# Computed side-chain swaps in a minibinder against a DUF1543 domain-containing protein

The target is a DUF1543 domain-containing protein from Bacteria.

Target sequence: MPRLFAVLLGGNCAPRSNIELHDIVFVAGESLAETYPRLLELWFGTPAGLHVDSWLELAVVDGHRIVLGRDPAAAGAKLFFVNLGGYRAGEFAELHARTFVVAASADEAKERAKATLMGDCESVHTDDLYDVDEVLEVGVVGEWHVGLEPGAVPVPLEPHNGWLPLPEELIAAFAARRPDAR

Starting design, a 72-residue minibinder: SEEESEEFVETVQKQMIRFFEELIKNGMSPEDAIRSVENFLNSVLRAFDVIEEEAEALKELLEEMKEEVESQ

Co-folded model of the target and the binder:
């Protein structure tokens, strides 16, 4: 049974980016490393320097076990990624909070994500302004359909933070063999 | 060129073997490790511009690795 991973990618874009760019992608596999060719395929920027900044397995979300299958999942509850953006006085940045929720609709997912942010973190500053930047349904990853089984014991997601470069030789092989290389 | 194909195949073959060895070192069963290497190869075949001869050579290595695991 393949596992579902959420992966934060970092890297750069041609002709150049002054600071590092980032994106989130979703992949399935028995281990993260087996997905590296797929990560290269999904990355929108330059292959050189591509790395993982964080990753986690989506095993249980909101008391639902994630089950990958070959057939479309039953209607009803869906898995969402929600990216919240906000601002803090005196900080030269847009701040982000990212969460995963199970909901019947994108609107419900937004409300649950906001509630989770407000309720779960004692370090959240009460004068911070957050709103929803993106709501993504995570329904199909590659050839896999994302199913949800209720009745699982809730467990926190465990991110693996840290700079994890992809193998340089694999990157070079991909760069030479990109389907649309110019 | 034929030379570029040989270099590409050799590079991917080395990554398959290295990946397998890392999985074993980290405690994965040989059967699960082979499945993961097969998935890795399938990802290469989808993501990279690979011609039939190159794909055949890579799949041949995978079969040799499977046979080696089965003989243990």
């Amino acid at each position: 049974m393949p596992r579902l991973f959420a992966v934060l990618l970092g890297g750069n874009c041609a002709p150049r980016s002054n600071i590092e760019l980032h994106d989130i992608v979703f992949v399935a596999g028995e281990s993260l490393a087996e997905t590296y060719p797929r990560l290269l395929e999904l990355w929108f920027g330059t292959p050189a320097g591509l790395h993982v900044d964080s990753w986690l397995e989506l095993a249980v979300v909101d008391g639902h076990r994630i089950v990958l299958g070959r057939d479309p999942a039953a209607a009803g509850a869906k898995l969402f990624f929600v990216n919240l953006g906000g601002y803090r006085a005196g900080e030269f940045a847009e701040l982000h909070a990212r969460t995963f929720v199970v909901a019947a609709s994108a609107d419900e997912a937004k409300e649950r994500a906001k509630a989770t942010l407000m309720g779960d973190c004692e370090s959240v500053h009460t004068d911070d302004l957050y709103d929803v930047d993106e709501v993504l349904e995570v329904g199909v990853v590659g050839e896999w359909h994302v199913g949800l089984e209720p009745g699982a014991v809730p467990v926190p997601l465990e991110p693996h933070n840290g700079w994890l470069p992809l193998p340089e030789e694999l990157i070079a092989a991909f760069a030479a063999r990109r389907p649309d290389a110019r | 060129s034929e030379e570029e194909s040989e270099e590409f195949v050799e590079t991917v073959q080395k990554q398959m073997i290295r990946f397998f060895e890392e999985l074993i070192k980290n405690g994965m069963s040989p059967e699960d490790a082979i499945r993961s290497v097969e998935n890795f190869l399938n990802s290469v075949l989808r993501a990279f511009d690979v011609i039939e001869e190159e794909a055949e050579a890579l799949k041949e290595l995978l079969e040799e690795m499977k046979e080696e695991v089965e003989s243990q």

Every structure and every outcome below was computed, not measured; no experiment has yet tested any of these effects.

## The loop and helix 3 near R177

The first candidate made the swaps V50I/E54R in the starting design, and together they were predicted to be strongly harmful. Binder V50, in the loop before helix 3, had only grazed target R177, while binder E54, in helix 3, had formed a salt bridge with it. With both swaps in place, the model no longer settled on a trustworthy complex. The likeliest reason is charge: R54 would set a positive side chain against the positive R177. V50I was not tested alone, so its share is unknown. The starting design remained the current lead.

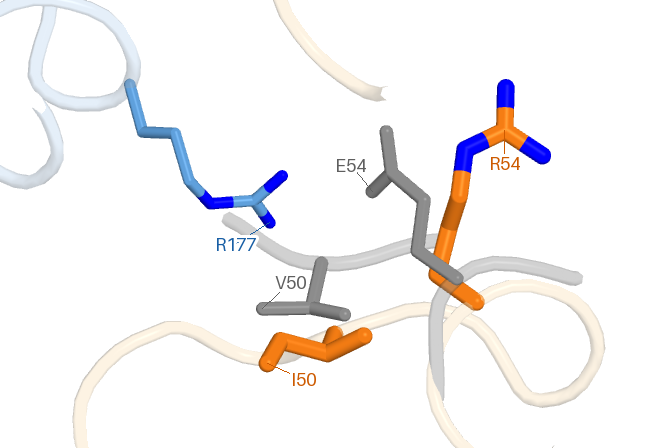
Close-up of the V50I/E54R swaps, with the old side chains in gray, the new ones in orange and the target's R177 in blue. Throughout, dashed lines are the polar contacts of just the one model drawn; some don't hold up in repeat predictions, and the text doesn't count them.

## Helices 1 and 2 around E34

The next candidate carried N39D/F40N in helix 2, and this pair was also expected to hurt badly. In the current lead, N39 hydrogen-bonded to target E34 and lay against it, while F40 covered E34, P37 and L170. Neither set of contacts could be relied on afterwards. D39 would bring a negative charge to the negative E34, and N40 would put a polar group where an aromatic ring had met P37 and L170. Either change may have been enough, and the pair does not say which mattered more. The lead did not change.

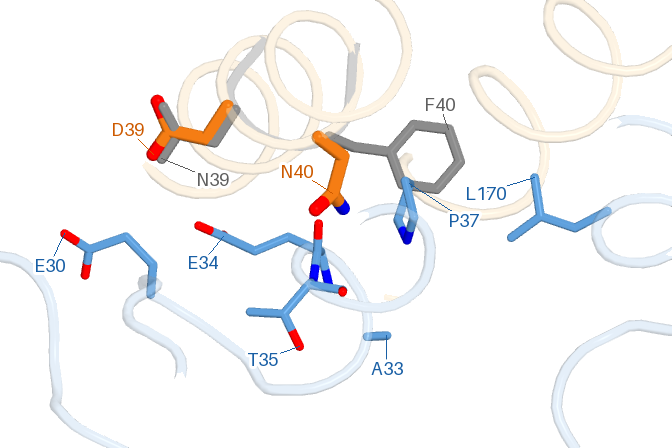
Close-up of N39D/F40N laid onto the earlier design's pose, with target residues E30, A33, E34, T35, P37 and L170.

E4A/V12I changed two helix 1 positions, and the combination was predicted to be helpful. Position 4 only skimmed target R177 both before and after. V12 had no steady target contact, whereas I12 lightly reached L170 and A173. The slightly larger apolar side chain may have added a little contact there, but the two swaps were never separated, so neither can claim the gain. Both were carried forward in the new current lead.

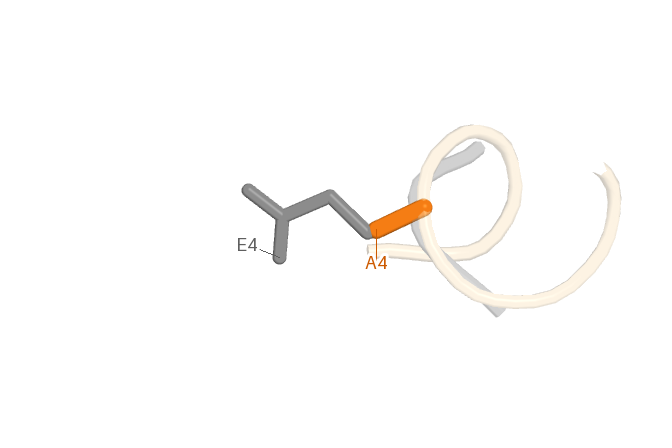
Close-up of the E4A swap, where no target residue is close enough to be drawn.

The S36Y candidate altered one helix 2 position and was expected to hurt. S36 had hydrogen-bonded to target S31 and E34; Y36 instead lay against E30 and S31. New polar contacts appeared elsewhere, including a salt bridge from binder R35 to E30, but F19 lost its contact with E34 and F48 its contact with R177. Tyrosine's bulk probably suited this spot less well than a small hydroxyl side chain. S36 was kept.

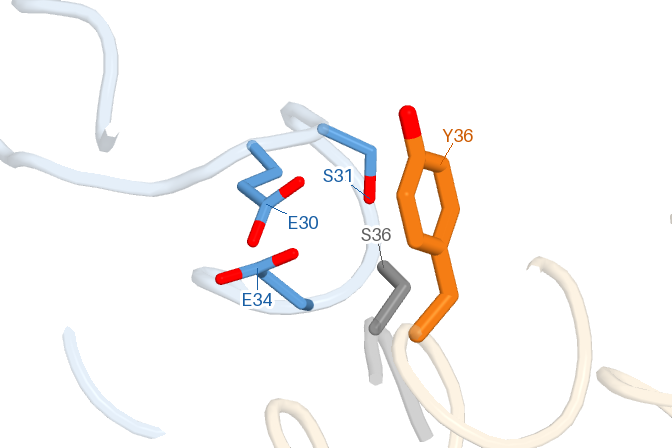
Close-up of the S36Y swap beside target residues E30, S31 and E34.

F8E/F19L replaced two helix 1 phenylalanines, and the pair was predicted to be harmless, leaving the ranking about level. F8 had covered target A173 and R177; E8 still touched A173 and gained a salt bridge with R177. L19 kept the contacts F19 had made with A33 and E34. Against this, the binder's D49 lost its contacts with R177. A plausible reading is that the new charge pairing offset what was lost. With no clear gain, neither swap was carried forward.

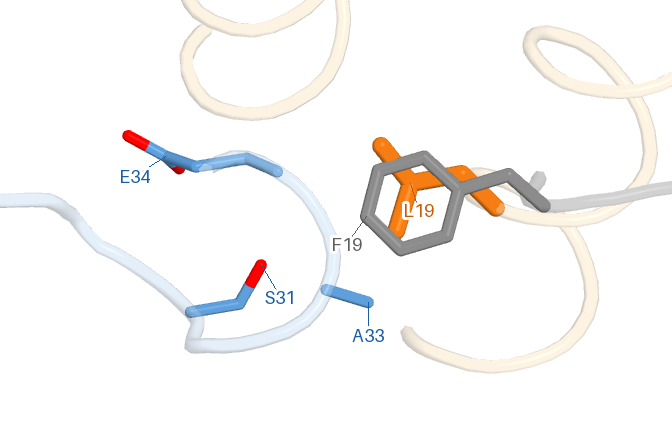
Close-up of the F19L swap, with target residues S31, A33 and E34.

## The aromatic contacts and charges around R177

F48W/E54K came next, and it was predicted to be strongly harmful. F48, in the loop after helix 2, had the broadest apolar contact in the interface, touching target P37, L170, A173, F174 and R177. E54 again supplied the salt bridge to R177. The model found no dependable placement for the changed binder. K54 would set like charges against each other, which probably contributed, but the effect of the larger W48 cannot be separated from it. The current lead stood.

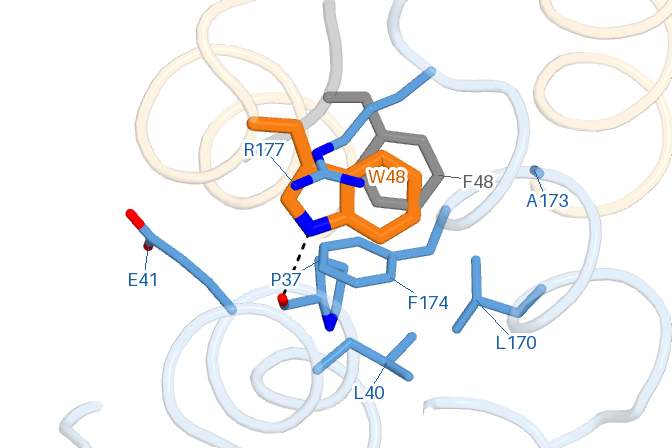
Close-up of the F48W swap, with target residues P37, L40, E41, L170, A173, F174 and R177.

F8Y, tried alone in helix 1, was expected to hurt. Y8 kept the contacts with target A173 and R177 and even added a hydrogen bond to the backbone of A173. Elsewhere, however, S36 lost its hydrogen bond to S31, and F48 and D49 each lost a contact with R177. Those losses may outweigh the local gain, though the contacts do not show why one added hydroxyl would cause them. F8 stayed.

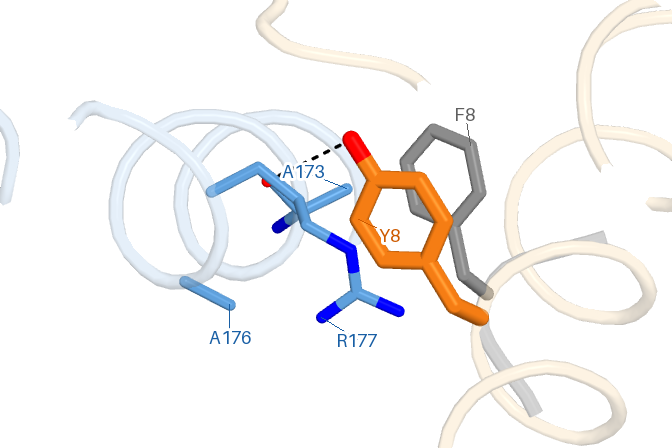
Close-up of the F8Y swap, with target residues A173, A176 and R177.

D49Y changed a loop residue and was predicted to be harmless. D49 had bonded to target R177 through its own backbone and had also lain against that residue. Y49 kept a backbone hydrogen bond to R177, while its contact shifted to R178. Because part of the original interaction came from the backbone, it could partly survive a change of side chain. The ranking barely moved, and D49 was retained.

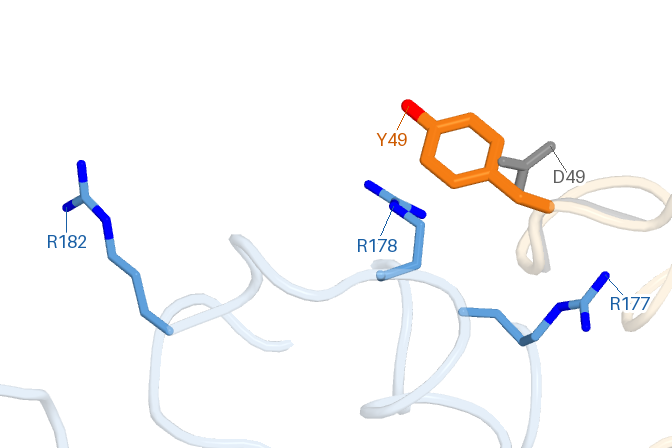
Close-up of the D49Y swap, with target residues R177, R178 and R182.

E54Q tested the helix 3 position by itself, and the swap was predicted to be strongly harmful. Glutamine is close to glutamate in size but carries no charge, so it cannot form the salt bridge with target R177. The model lost its confident placement of the binder. This is the clearest evidence in the series that the negative charge itself matters at position 54. The current lead kept E54.

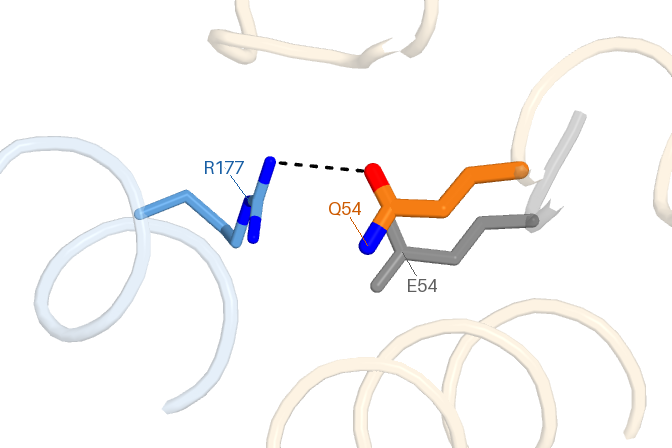
Close-up of the E54Q swap beside target residue R177.

## Helix 2 beside P37, and its neighbors

V44I, in helix 2, was expected to be harmless. Both the old and the new side chain rested on target P37. Binder Q15 gained a hydrogen bond to E169, while S36 lost one to S31. Valine and isoleucine are both apolar and branched, so a near-even result is unsurprising. V44 remained in the current lead.

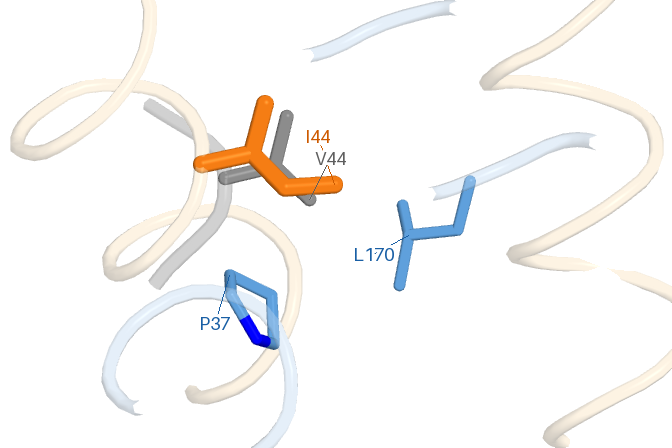
Close-up of the V44I swap, with target residues P37 and L170.

L23K/E54I joined a helix 1 position to a helix 3 position, and the pair was predicted to be strongly harmful. L23 had made only slight contact with target S31, whereas E54 held the salt bridge to R177. No believable complex came back. I54 has no charge to offer R177, which probably explains much of the loss, in keeping with E54Q. What L23K did by itself remains unknown. Neither swap was kept.

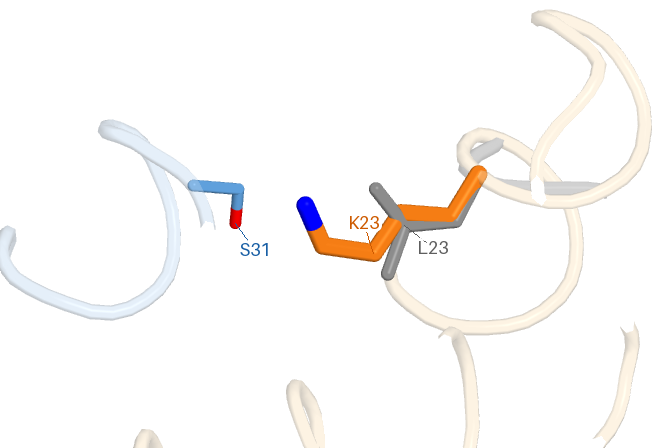
Close-up of the L23K swap laid onto the earlier design's pose, with target residue S31.

N39G/F40I returned to the two neighboring helix 2 positions, and it too was expected to hurt badly. G39 has no side chain with which to replace N39's hydrogen bond to target E34. I40 is apolar but lacks the aromatic ring that had covered E34, P37 and L170. The modelled complex again became unreliable. The lost polar group, the lost ring or both could be responsible, so N39 and F40 were kept.

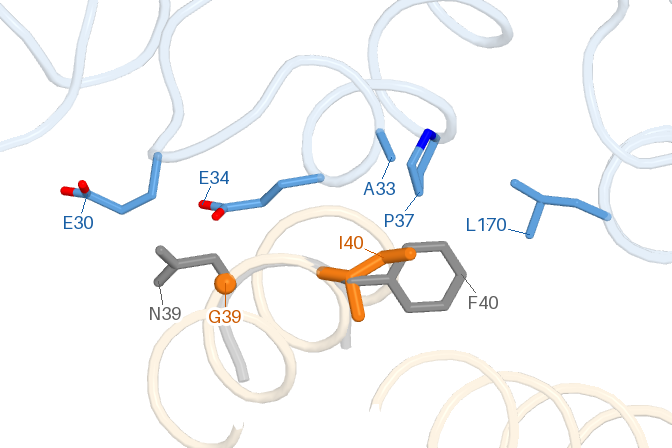
Close-up of the N39G/F40I swaps, with target residues E30, A33, E34, P37 and L170.

F8W/F48I changed two of the aromatic residues, one in helix 1 and one in the loop, and was predicted to be strongly harmful. F8 had touched target A173 and R177, and F48 had spanned P37, L170, A173, F174 and R177. Neither replacement came with a pose worth trusting. I48 is smaller and not aromatic, so it may have covered less of that apolar patch, but W8 could equally have been at fault. The lead was unchanged.

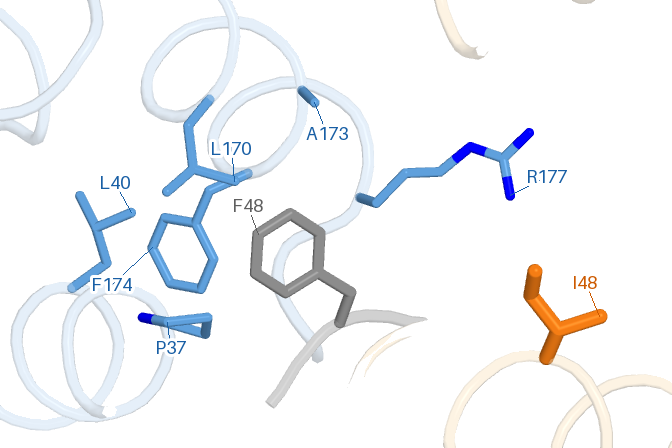
Close-up of the F48I swap laid onto the earlier design's pose, with target residues P37, L40, L170, A173, F174 and R177.

## Helix 1 along E169 and L170, and S43

I12W altered one of the helix 1 residues already carried forward, and it was predicted to be strongly harmful. I12 touched target L170 and A173 only lightly. With W12, the model could not place the binder with confidence. Tryptophan is much larger than isoleucine, so crowding is the likeliest cause. I12 stayed in the current lead.

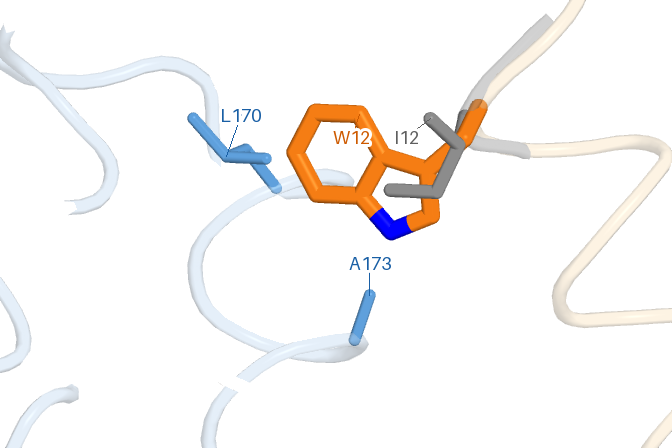
Close-up of the I12W swap laid onto the earlier design's pose, with target residues L170 and A173.

S43L, in helix 2, was predicted to be helpful. S43 had rested on target P37 and hydrogen-bonded to the backbone of R38. L43 gave up that bond but made contact with T35, P37 and R38. The larger apolar side chain probably gained more from this surface than the hydroxyl had, even though S36, F48 and D49 each lost a contact elsewhere. L43 was carried forward.

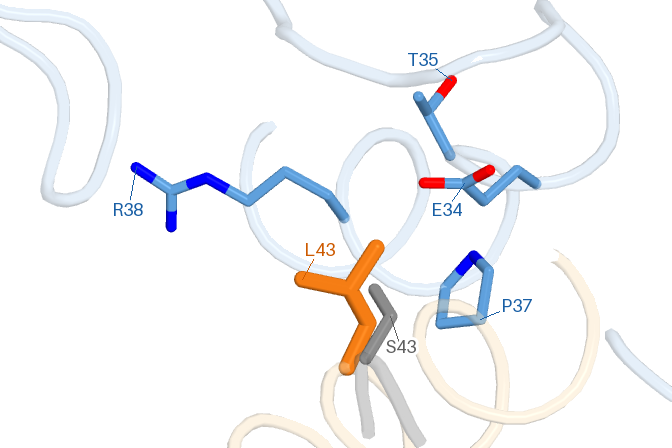
Close-up of the S43L swap, with target residues E34, T35, P37 and R38.

T11Y, in helix 1, was expected to hurt badly. T11 had lain against target E169; Y11 kept that contact and added L170, but binder F40 lost its own contact with L170. The bulky ring may have displaced F40, although these modest changes do not fully explain so large a drop. T11 was kept.

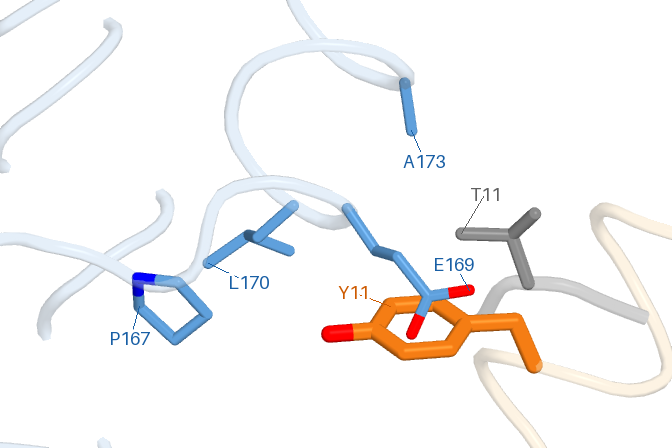
Close-up of the T11Y swap, with target residues P167, E169, L170 and A173.

Q15L, also in helix 1, was predicted to be helpful. In the current lead, Q15 made only light contact with target P167, E169 and L170; L15 lay firmly against all three. An apolar side chain probably suits P167 and L170 better than a polar one. F19 exchanged its contact with E34 for one with Y36, and F48 regained R177. L15 was carried forward.

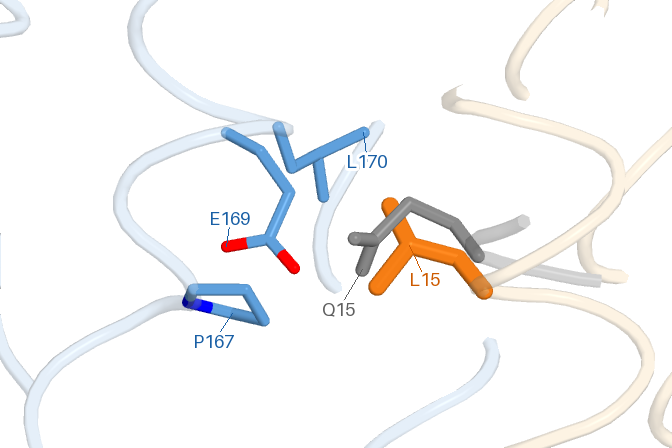
Close-up of the Q15L swap, with target residues P167, E169 and L170.

The last lead was the best design overall, combining E4A, V12I, Q15L and S43L, and it was predicted to be far better than the start.

Final design: SEEASEEFVETIQKLMIRFFEELIKNGMSPEDAIRSVENFLNLVLRAFDVIEEEAEALKELLEEMKEEVESQ

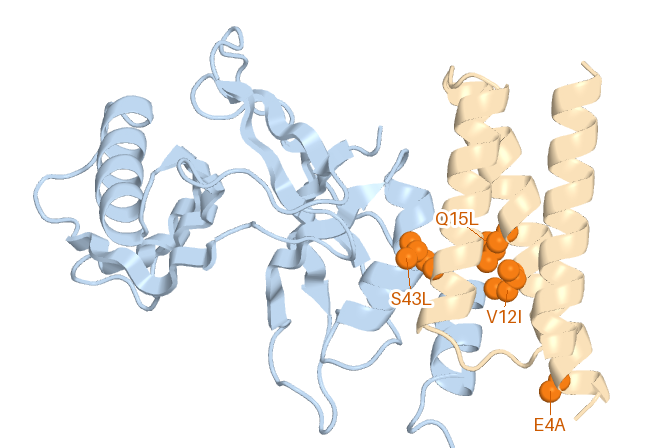
The whole final complex, with the target in pale blue, the binder in pale orange and the side chains that differ from the start as orange spheres.

## What this target wants from a binder

The predictions favor a negative side chain facing target R177 from position 54. Every change there ranked far worse, and E54Q, tested alone, points to charge rather than size. Position 8 is less strict: glutamate was tolerated alongside F19L, tyrosine alone hurt, and tryptophan failed only in company with F48I.

They also favor apolar contact with P37, L170 and the neighboring surface. Leucine at 43 and at 15 each helped alone, and position 44 accepted either valine or isoleucine. F40 and F48 appear to carry much of this contact, but they were only ever changed alongside other residues, so keeping them is prudent rather than proven.

Near E30, S31 and E34, a small hydroxyl side chain at 36 was preferred to tyrosine. N39 is best kept for its hydrogen bond to E34, with the same doubt about paired swaps.

Finally, the predictions warn against bulk on helix 1: tryptophan at 12 and tyrosine at 11 were both strongly harmful. Added apolar surface seems to pay here when it is modest in size, and a new contact does not by itself promise a better design.